Reading a minibinder interface on a Bacteroidales Divergent AAA domain protein

The target is a Divergent AAA domain protein from Bacteroidales, and the sequence used here may be just one domain of it. The binding site spans several helices, short strands and their connecting loops, and mixes leucines, isoleucines and aromatic residues with charged side chains.

Target sequence: MSLVSTLKNNVLSLKEIMERLSLTGRDNFITGYLNPAMKDGLIEQTHPENPKHPKQKYRLTDKGKDLLKQ

The starting design is a helical minibinder of 82 residues: MSARSIIAAAILAFLLAGGDFDEDNSDEEAREAKYIKFFARLLRLNKKRKGEDPFADKFVRKLERFLRLAEERLRRARRRRK

The two are predicted to dock like this:
């Protein structure tokens, strides 16, 4: 069965996120939403040592998952 | 913690929960109700920021479309159960 029910091990790239949302304006999404979420500790990068890593992906932190529990 | 960071986290959670709908069971009604809750919450948070910048306004309009789509899918799922 899938890991989707826990959401702990899934990651998405910025491209995948933007495509799923049908949005343009990567820079506006990064500065307006993604960066604040990382600063608040809700989202983390898989390659934090190189923020511009070509294979960079994003996931929820435990803090982010706890905040969003329904 | 800012409203934008909560919105971003909610978007990521929604997408990671399988926004593509391919791995859920046949319980379409429960899935669409979950999306309606997420999109409604995102809209509520974003409406307080209306007019702050052009990106936020466009983002709200896309969320509104997704909410309407989820609501229509829920109505169809409920009719199909009969």
């Amino acid at each position: 069965m899938s890991l989707v029910s826990t959401l702990k091990n899934n990651v998405l790239s910025l491209k995948e996120i933007m495509e799923r949302l049908s949005l343009t304006g990567r820079d506006n999404f990064i500065t307006g939403y993604l960066n604040p979420a990382m600063k608040d500790g809700l989202i983390e990068q898989t390659h934090p040592e190189n923020p511009k890593h070509p294979k960079q992906k994003y996931r929820l932190t435990d803090k982010g998952k706890d905040l969003l529990k329904q | 913690m800012s409203a934008r960071s909560i919105i971003a986290a909610a978007i990521l959670a929604f997408l990671l929960a399988g926004g593509d709908f391919d791995e859920d069971n046949s319980d379409e009604e429960a899935r669409e109700a979950k999306y309606i809750k997420f999109f409604a919450r995102l809209l509520r948070l974003n409406k307080k920021r209306k007019g702050e910048d052009p990106f936020a306004d466009k983002f709200v309009r896309k969320l509104e479309r997704f909410l309407r789509l989820a609501e229509e899918r829920l109505r169809r799922a409920r009719r199909r159960r009969k």

Its first helix runs across the site, from the target's D40 and L42, past Y33, to L12 and R20. Its third helix meets the target around L21, L23 and F29. All structures and binding changes described here come from computation, not from the lab. Each mutant is made from, and compared with, the best design so far, called the reference. Replacements always refer to binder residues.

After A9E+F38N, the binder is predicted to hold the target far more loosely than the reference does. Binder A9 rests against the target's L42, while binder F38 has no consistent contact. The mutant cannot be placed reliably on the target. A charged glutamate beside a leucine is a plausible cause, though losing F38 could also disturb the binder's fold. The starting design remains the reference.

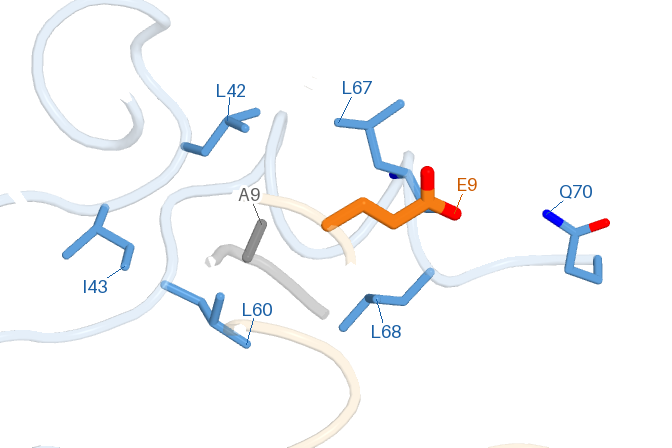
A9E near target L42, I43, L60 and L67, with the old side chain in gray, the new one in orange and target residues in blue. Throughout, dashed lines are the polar contacts of just the one model drawn; the discussion ignores those that don't recur across predictions.

With F14A+G19S+D20Q+K62Q applied, predicted binding is enhanced. Binder position 14 stays off the interface. Binder G19 only grazes the target's R20, whereas S19 hydrogen-bonds to it. Binder D20 forms a salt bridge with that arginine; Q20 instead touches target L7 and hydrogen-bonds to the backbone of K8. At binder position 62, contacts with target S22 and L23 give way to a hydrogen bond with the R20 backbone. Neutral polar groups seem to suit this edge of the site, but no replacement can be credited alone. All four enter the reference.

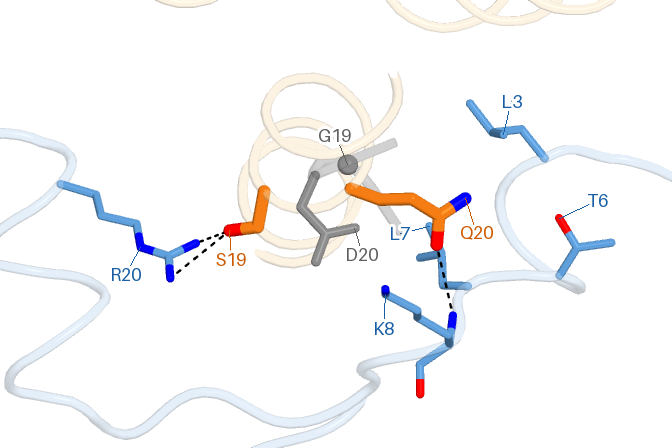
D20Q and G19S near target L7, K8 and R20, with the old binder laid onto the new pose.

Against the target, the L15F+K34L form is predicted to perform far worse than the reference. Binder L15 sits among target L12, I17, R20 and L21, and binder K34 hydrogen-bonds to the backbone of target M1. No dependable binding arrangement emerges for the mutant. A rigid ring may not fit where the leucine does, and L34 has no side-chain donor to keep that hydrogen bond.

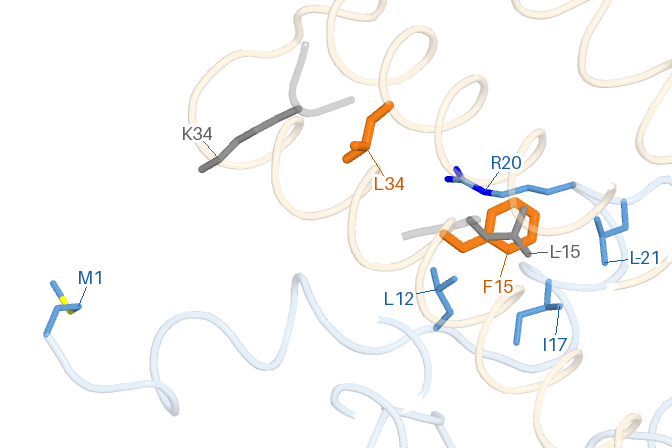
L15F and K34L with target M1, L12, I17, R20 and L21.

Predicted binding under A8R+D53E is severely impaired. Both original residues touch the target's Y33, and binder D53 also hydrogen-bonds to it. The mutant's placement is uncertain. Arginine probably cannot fit where a single methyl group meets the tyrosine, and glutamate, though still acidic, may carry its charge too far out.

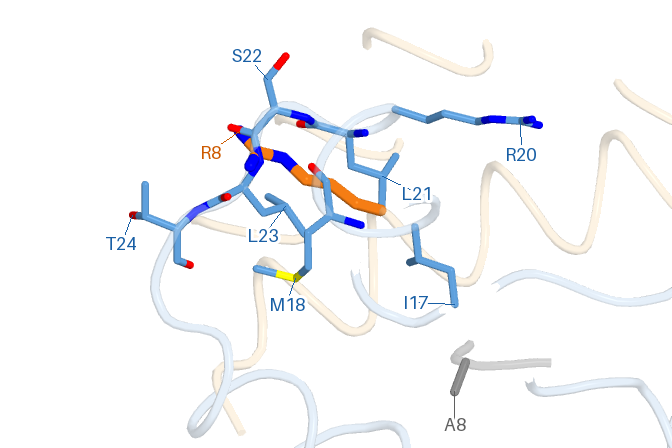
A8R near target I17, R20, L21 and L23, with the mutant laid onto the earlier design's pose.

The L16N+E23S mutant shows a loss of predicted affinity. Binder L16 contacts target L7, N10, V11 and L12, of which N16 keeps only N10. Nearby, binder S19 and Q20 lose their hydrogen bonds to the target. Since binder position 23 makes no steady contact in either form, the likelier cause is exchanging a leucine for a polar amide on a largely hydrophobic patch.

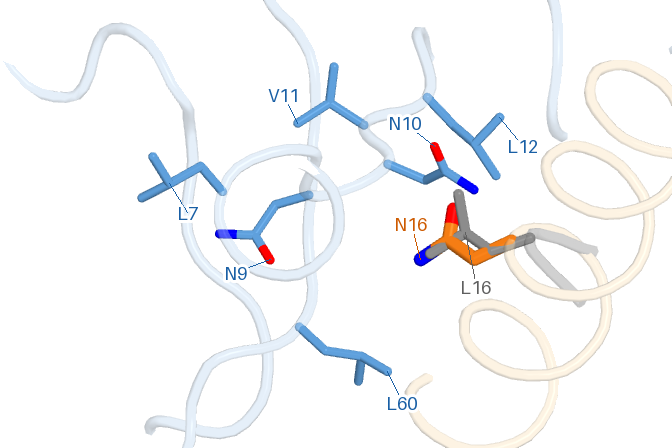
L16N with target L7, N10, V11 and L12.

I6T+F38P+F55M+Q62D renders the binder less potent in the prediction. Binder I6 leans on target L67, but T6 merely brushes D40. Binder F38, which in this reference touches target L3 and V4, loses both as proline, a residue that also disrupts helices. Binder F55 meets target L23, N28, F29 and Y33, while M55 has no lasting partner. Binder position 62 moves its hydrogen bond from the target's R20 backbone to Y33. The whole binder sits differently, so these changes cannot be read as separate local effects.

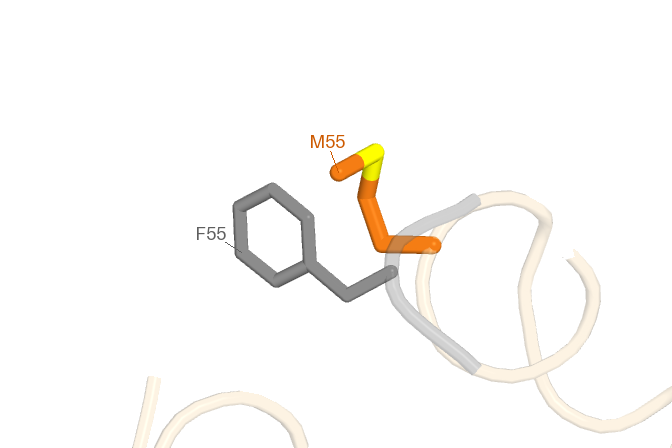
F55M, with the old binder laid onto the new pose and no target residue close enough to be drawn.

After L15Y+R41K, the modelled grip on the target is much weaker than the reference's. Binder L15 again gives up its place between target L12, I17, R20 and L21. Binder R41 hydrogen-bonds to the backbone of target L68 and touches Q70. The mutant has no trustworthy position on the target. A second aromatic at position 15 strengthens the suspicion of crowding, although lysine may also be a poor stand-in for arginine's broad hydrogen-bonding group.

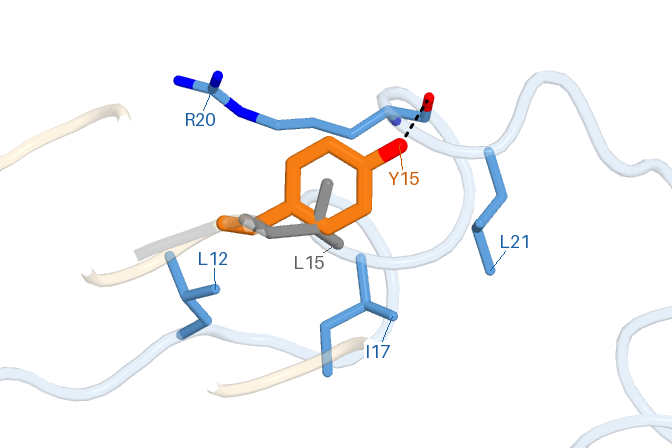
L15Y with target L12, I17, R20 and L21.

With I7L+E23Q applied, binding is expected to be maintained. Binder L7 lies against the target's Y33 just as I7 does, and binder position 23 remains away from the target. Binder S5 gains hydrogen bonds to the backbone of target P36 and A37 while losing its close fit against P36. Either hydrophobic isomer appears to serve at position 7. The reference is unchanged.

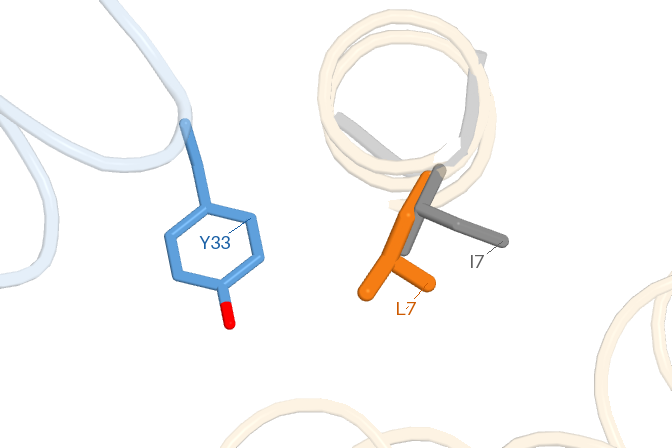
I7L beside target Y33.

The M1L+S2F+R4K+L16F form is predicted to perform far below the reference. Before the change, binder M1 touches target D40 and L42, binder S2 makes a backbone hydrogen bond to D40, and binder R4 lies along Y33. Binder L16 covers the patch from target L7 to L12. Afterwards the complex is too uncertain to read. The new phenylalanines add the most bulk and are reasonable suspects, but the four effects cannot be separated.

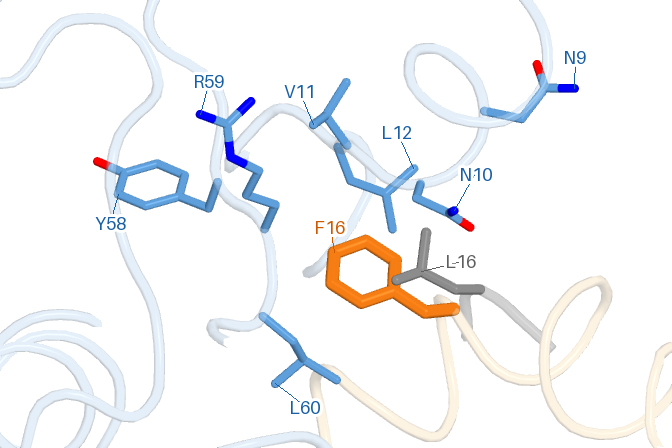
L16F near target N10, V11, L12 and L60.

Under A8S+A10Y+L12I+F38Q, predicted binding is badly impaired, with no reliable placement on the target. In the reference, binder A8 meets target Y33, binder A10 grazes L68, and binder F38 covers L3 and V4. Binder L12 nestles among the target's own L12, I43, Y58, R59 and L60. Isoleucine branches closer to the backbone and may fit that hollow poorly, while the other replacements bring polarity or bulk to hydrophobic surfaces.

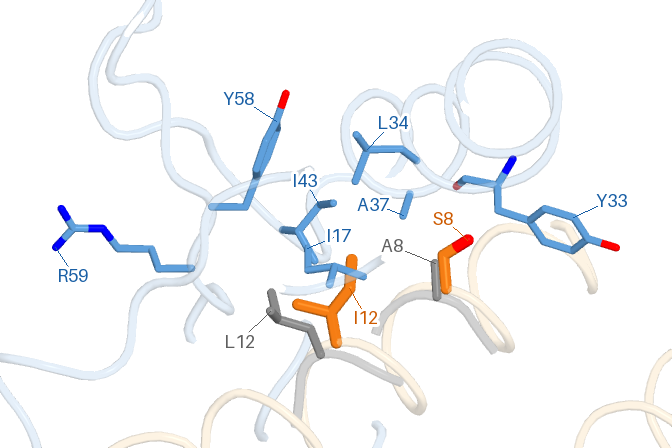
L12I and A8S with target I17, Y33, A37, I43, Y58 and R59.

For R41V+D53S, the prediction is a large loss of affinity. Binder R41 hydrogen-bonds to the target's L68 backbone and binder D53 to Y33, on different sides of the site. The mutant settles into no convincing arrangement. Valine cannot make arginine's bond, and serine lacks aspartate's charge and reach, so two polar anchors may be lost together.

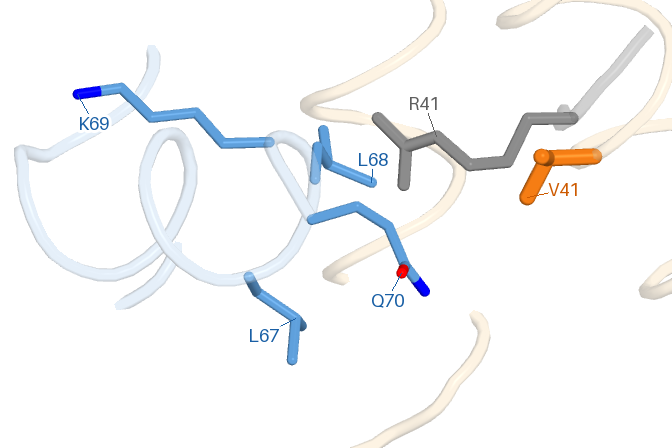
R41V near target L67, L68, K69 and Q70, with the mutant laid onto the earlier design's pose.

M1Y+F55V renders the binder more potent by prediction. Binder Y1 keeps methionine's contacts with target D40 and L42 and extends to K63 and L67. Binder V55 keeps target F29 and Y33 but lets go of L23 and N28, and the hydrogen bonds from binder L15 and Q62 to the target's R20 backbone disappear. The tyrosine's broader coverage is an attractive explanation, though the smaller valine may also help the binder settle. Both replacements join the reference.

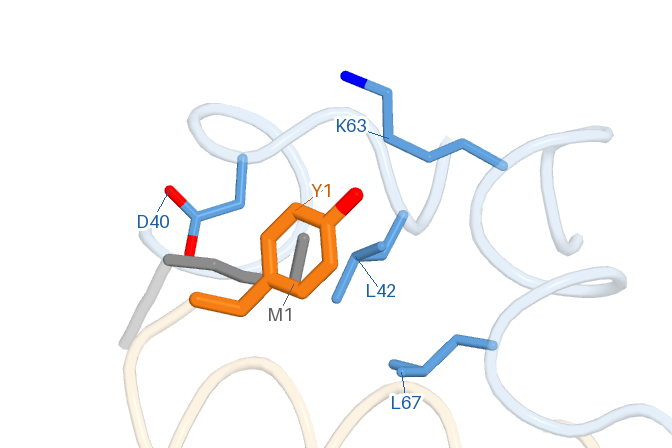
M1Y with target D40, L42, K63 and L67.

After R4K+K37Q, the binder is expected to hold on about as tightly as the reference does. Binder K4 retains arginine's contact with target Y33 and adds G32, while binder Q37 loses lysine's contact with Q70. Either long, basic side chain seems able to lie along the tyrosine. Neither replacement is carried forward.

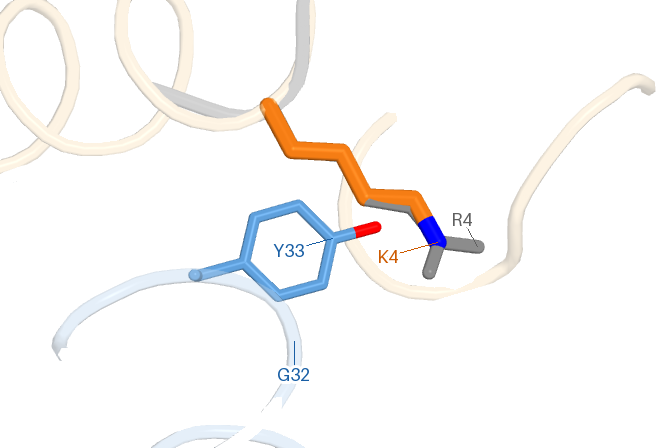
R4K with target G32 and Y33.

With S2A+A8G applied, predicted binding is sharply reduced, and the binder's position becomes uncertain. Binder S2 bonds to target D40 through its backbone, which alanine could also do in principle. Glycine at binder position 8 removes the methyl group touching target Y33 and tends to destabilize a helix. Arginine, serine and glycine there have all accompanied large losses, suggesting a need for something small and nonpolar, though none is tested alone.

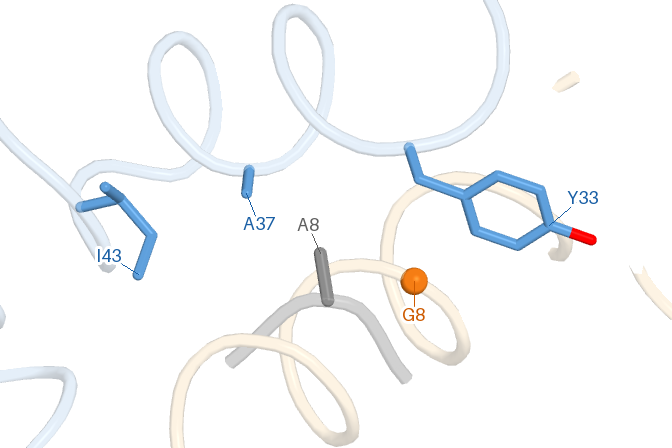
A8G with target Y33, A37 and I43.

Against the target, the L15A+K50M form is computed to perform better than the reference. Binder A15 keeps target I17 and R20 but gives up L12 and L21. Meanwhile binder L12 gains contact with target I17, binder I11 with L23, and binder R4 with G32. Binder position 50 is off the interface in both forms. A smaller residue at 15 may let the helix seat more closely, which also fits the losses with aromatics there, although an indirect effect of M50 remains possible. This mutant becomes the reference.

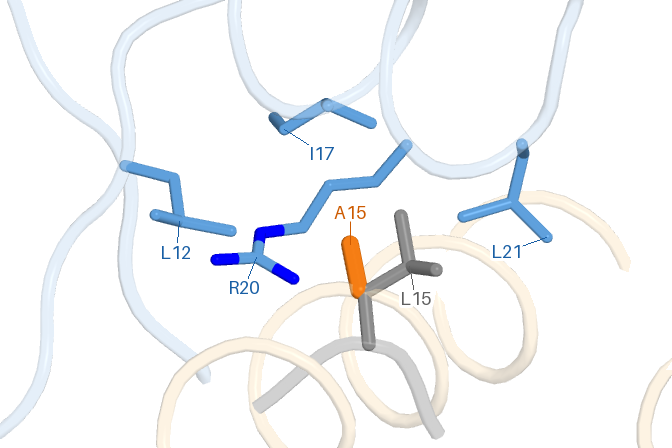
L15A with target L12, I17, R20 and L21.

Binding under A9L+A13V is predicted to be greatly impaired. Binder position 9 leaves target L42 for L60, G64, L67 and L68, and binder V13 presses on L60 and L68, which A13 only skims. Despite these added contacts, binder S5 loses its hydrogen bonds to the backbone of target P36 and A37, and binder I6 loses L67. The extra bulk may wedge the helix out of place: touching more of the target need not mean fitting it better.

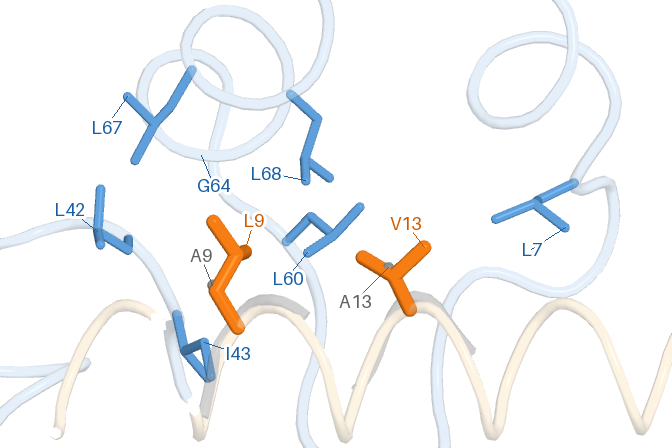
A9L and A13V with target L42, L60, G64, L67 and L68.

The Y1P+R4P+S5A+S19D mutant loses predicted affinity. Binder P1 retains only target D40, giving up L42, K63 and L67, and binder P4 keeps Y33 but not G32. Binder A5 still touches target P36, A37 and D40 without serine's hydrogen bonds to them. Binder D19 sits closer against target R20 than S19 does, but forms no salt bridge. A weakened hold at the start of the first helix probably accounts for the decline, and the reference stands.

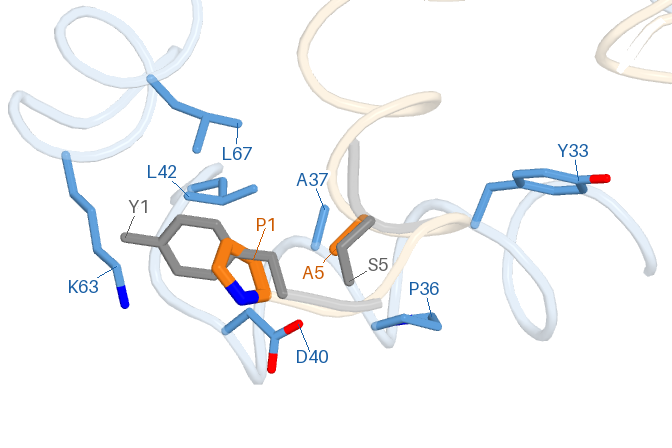
S5A and Y1P with target Y33, P36, A37, D40, L42, K63 and L67.

The best design overall carries M1Y+F14A+L15A+G19S+D20Q+K50M+F55V+K62Q. Its interface is modelled with confidence, and its predicted binding is far better than that of the starting design.

Final sequence: YSARSIIAAAILAAALAGSQFDEDNSDEEAREAKYIKFFARLLRLNKKRMGEDPVADKFVRQLERFLRLAEERLRRARRRRK

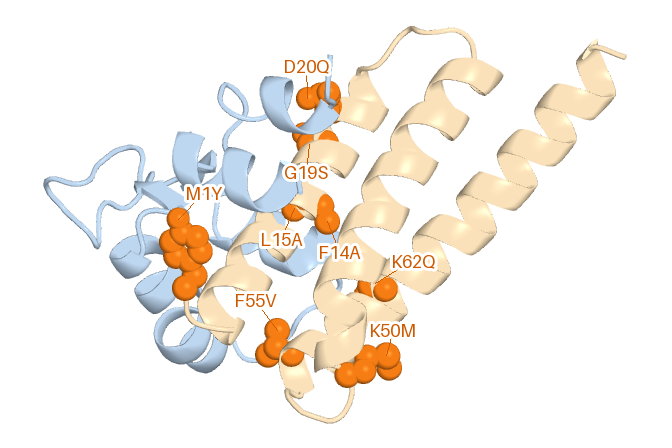
The final complex, with the target in pale blue, the binder in pale orange and side chains that differ from the start as orange spheres.

Because every mutant combines replacements, the lessons for single positions are inferences. The predictions favor a closely seated first helix, with alanine at binder positions 8, 9, 13 and 15. Between these, binder L12 fills the hollow by target I17, I43 and L60, and binder L16 covers the patch from target L7 to L12. Binder position 7 accepts isoleucine or leucine against target Y33, position 4 accepts arginine or lysine, and valine suffices at 55.

Around this core, the predictions favor tyrosine at binder position 1 over target L42 and L67, and binder F38 against target L3, V4 and L7. They also favor hydrogen-bonding side chains: binder S5 by target P36, A37 and D40, binder R41 by the target's C-terminal backbone, binder D53 by Y33, and glutamines at binder positions 20 and 62. They disfavor extra bulk on the first helix's closely fitting face, especially aromatics at 15, along with glycine at 8, polar residues at 8, 9 or 16, and prolines in the contacting helices.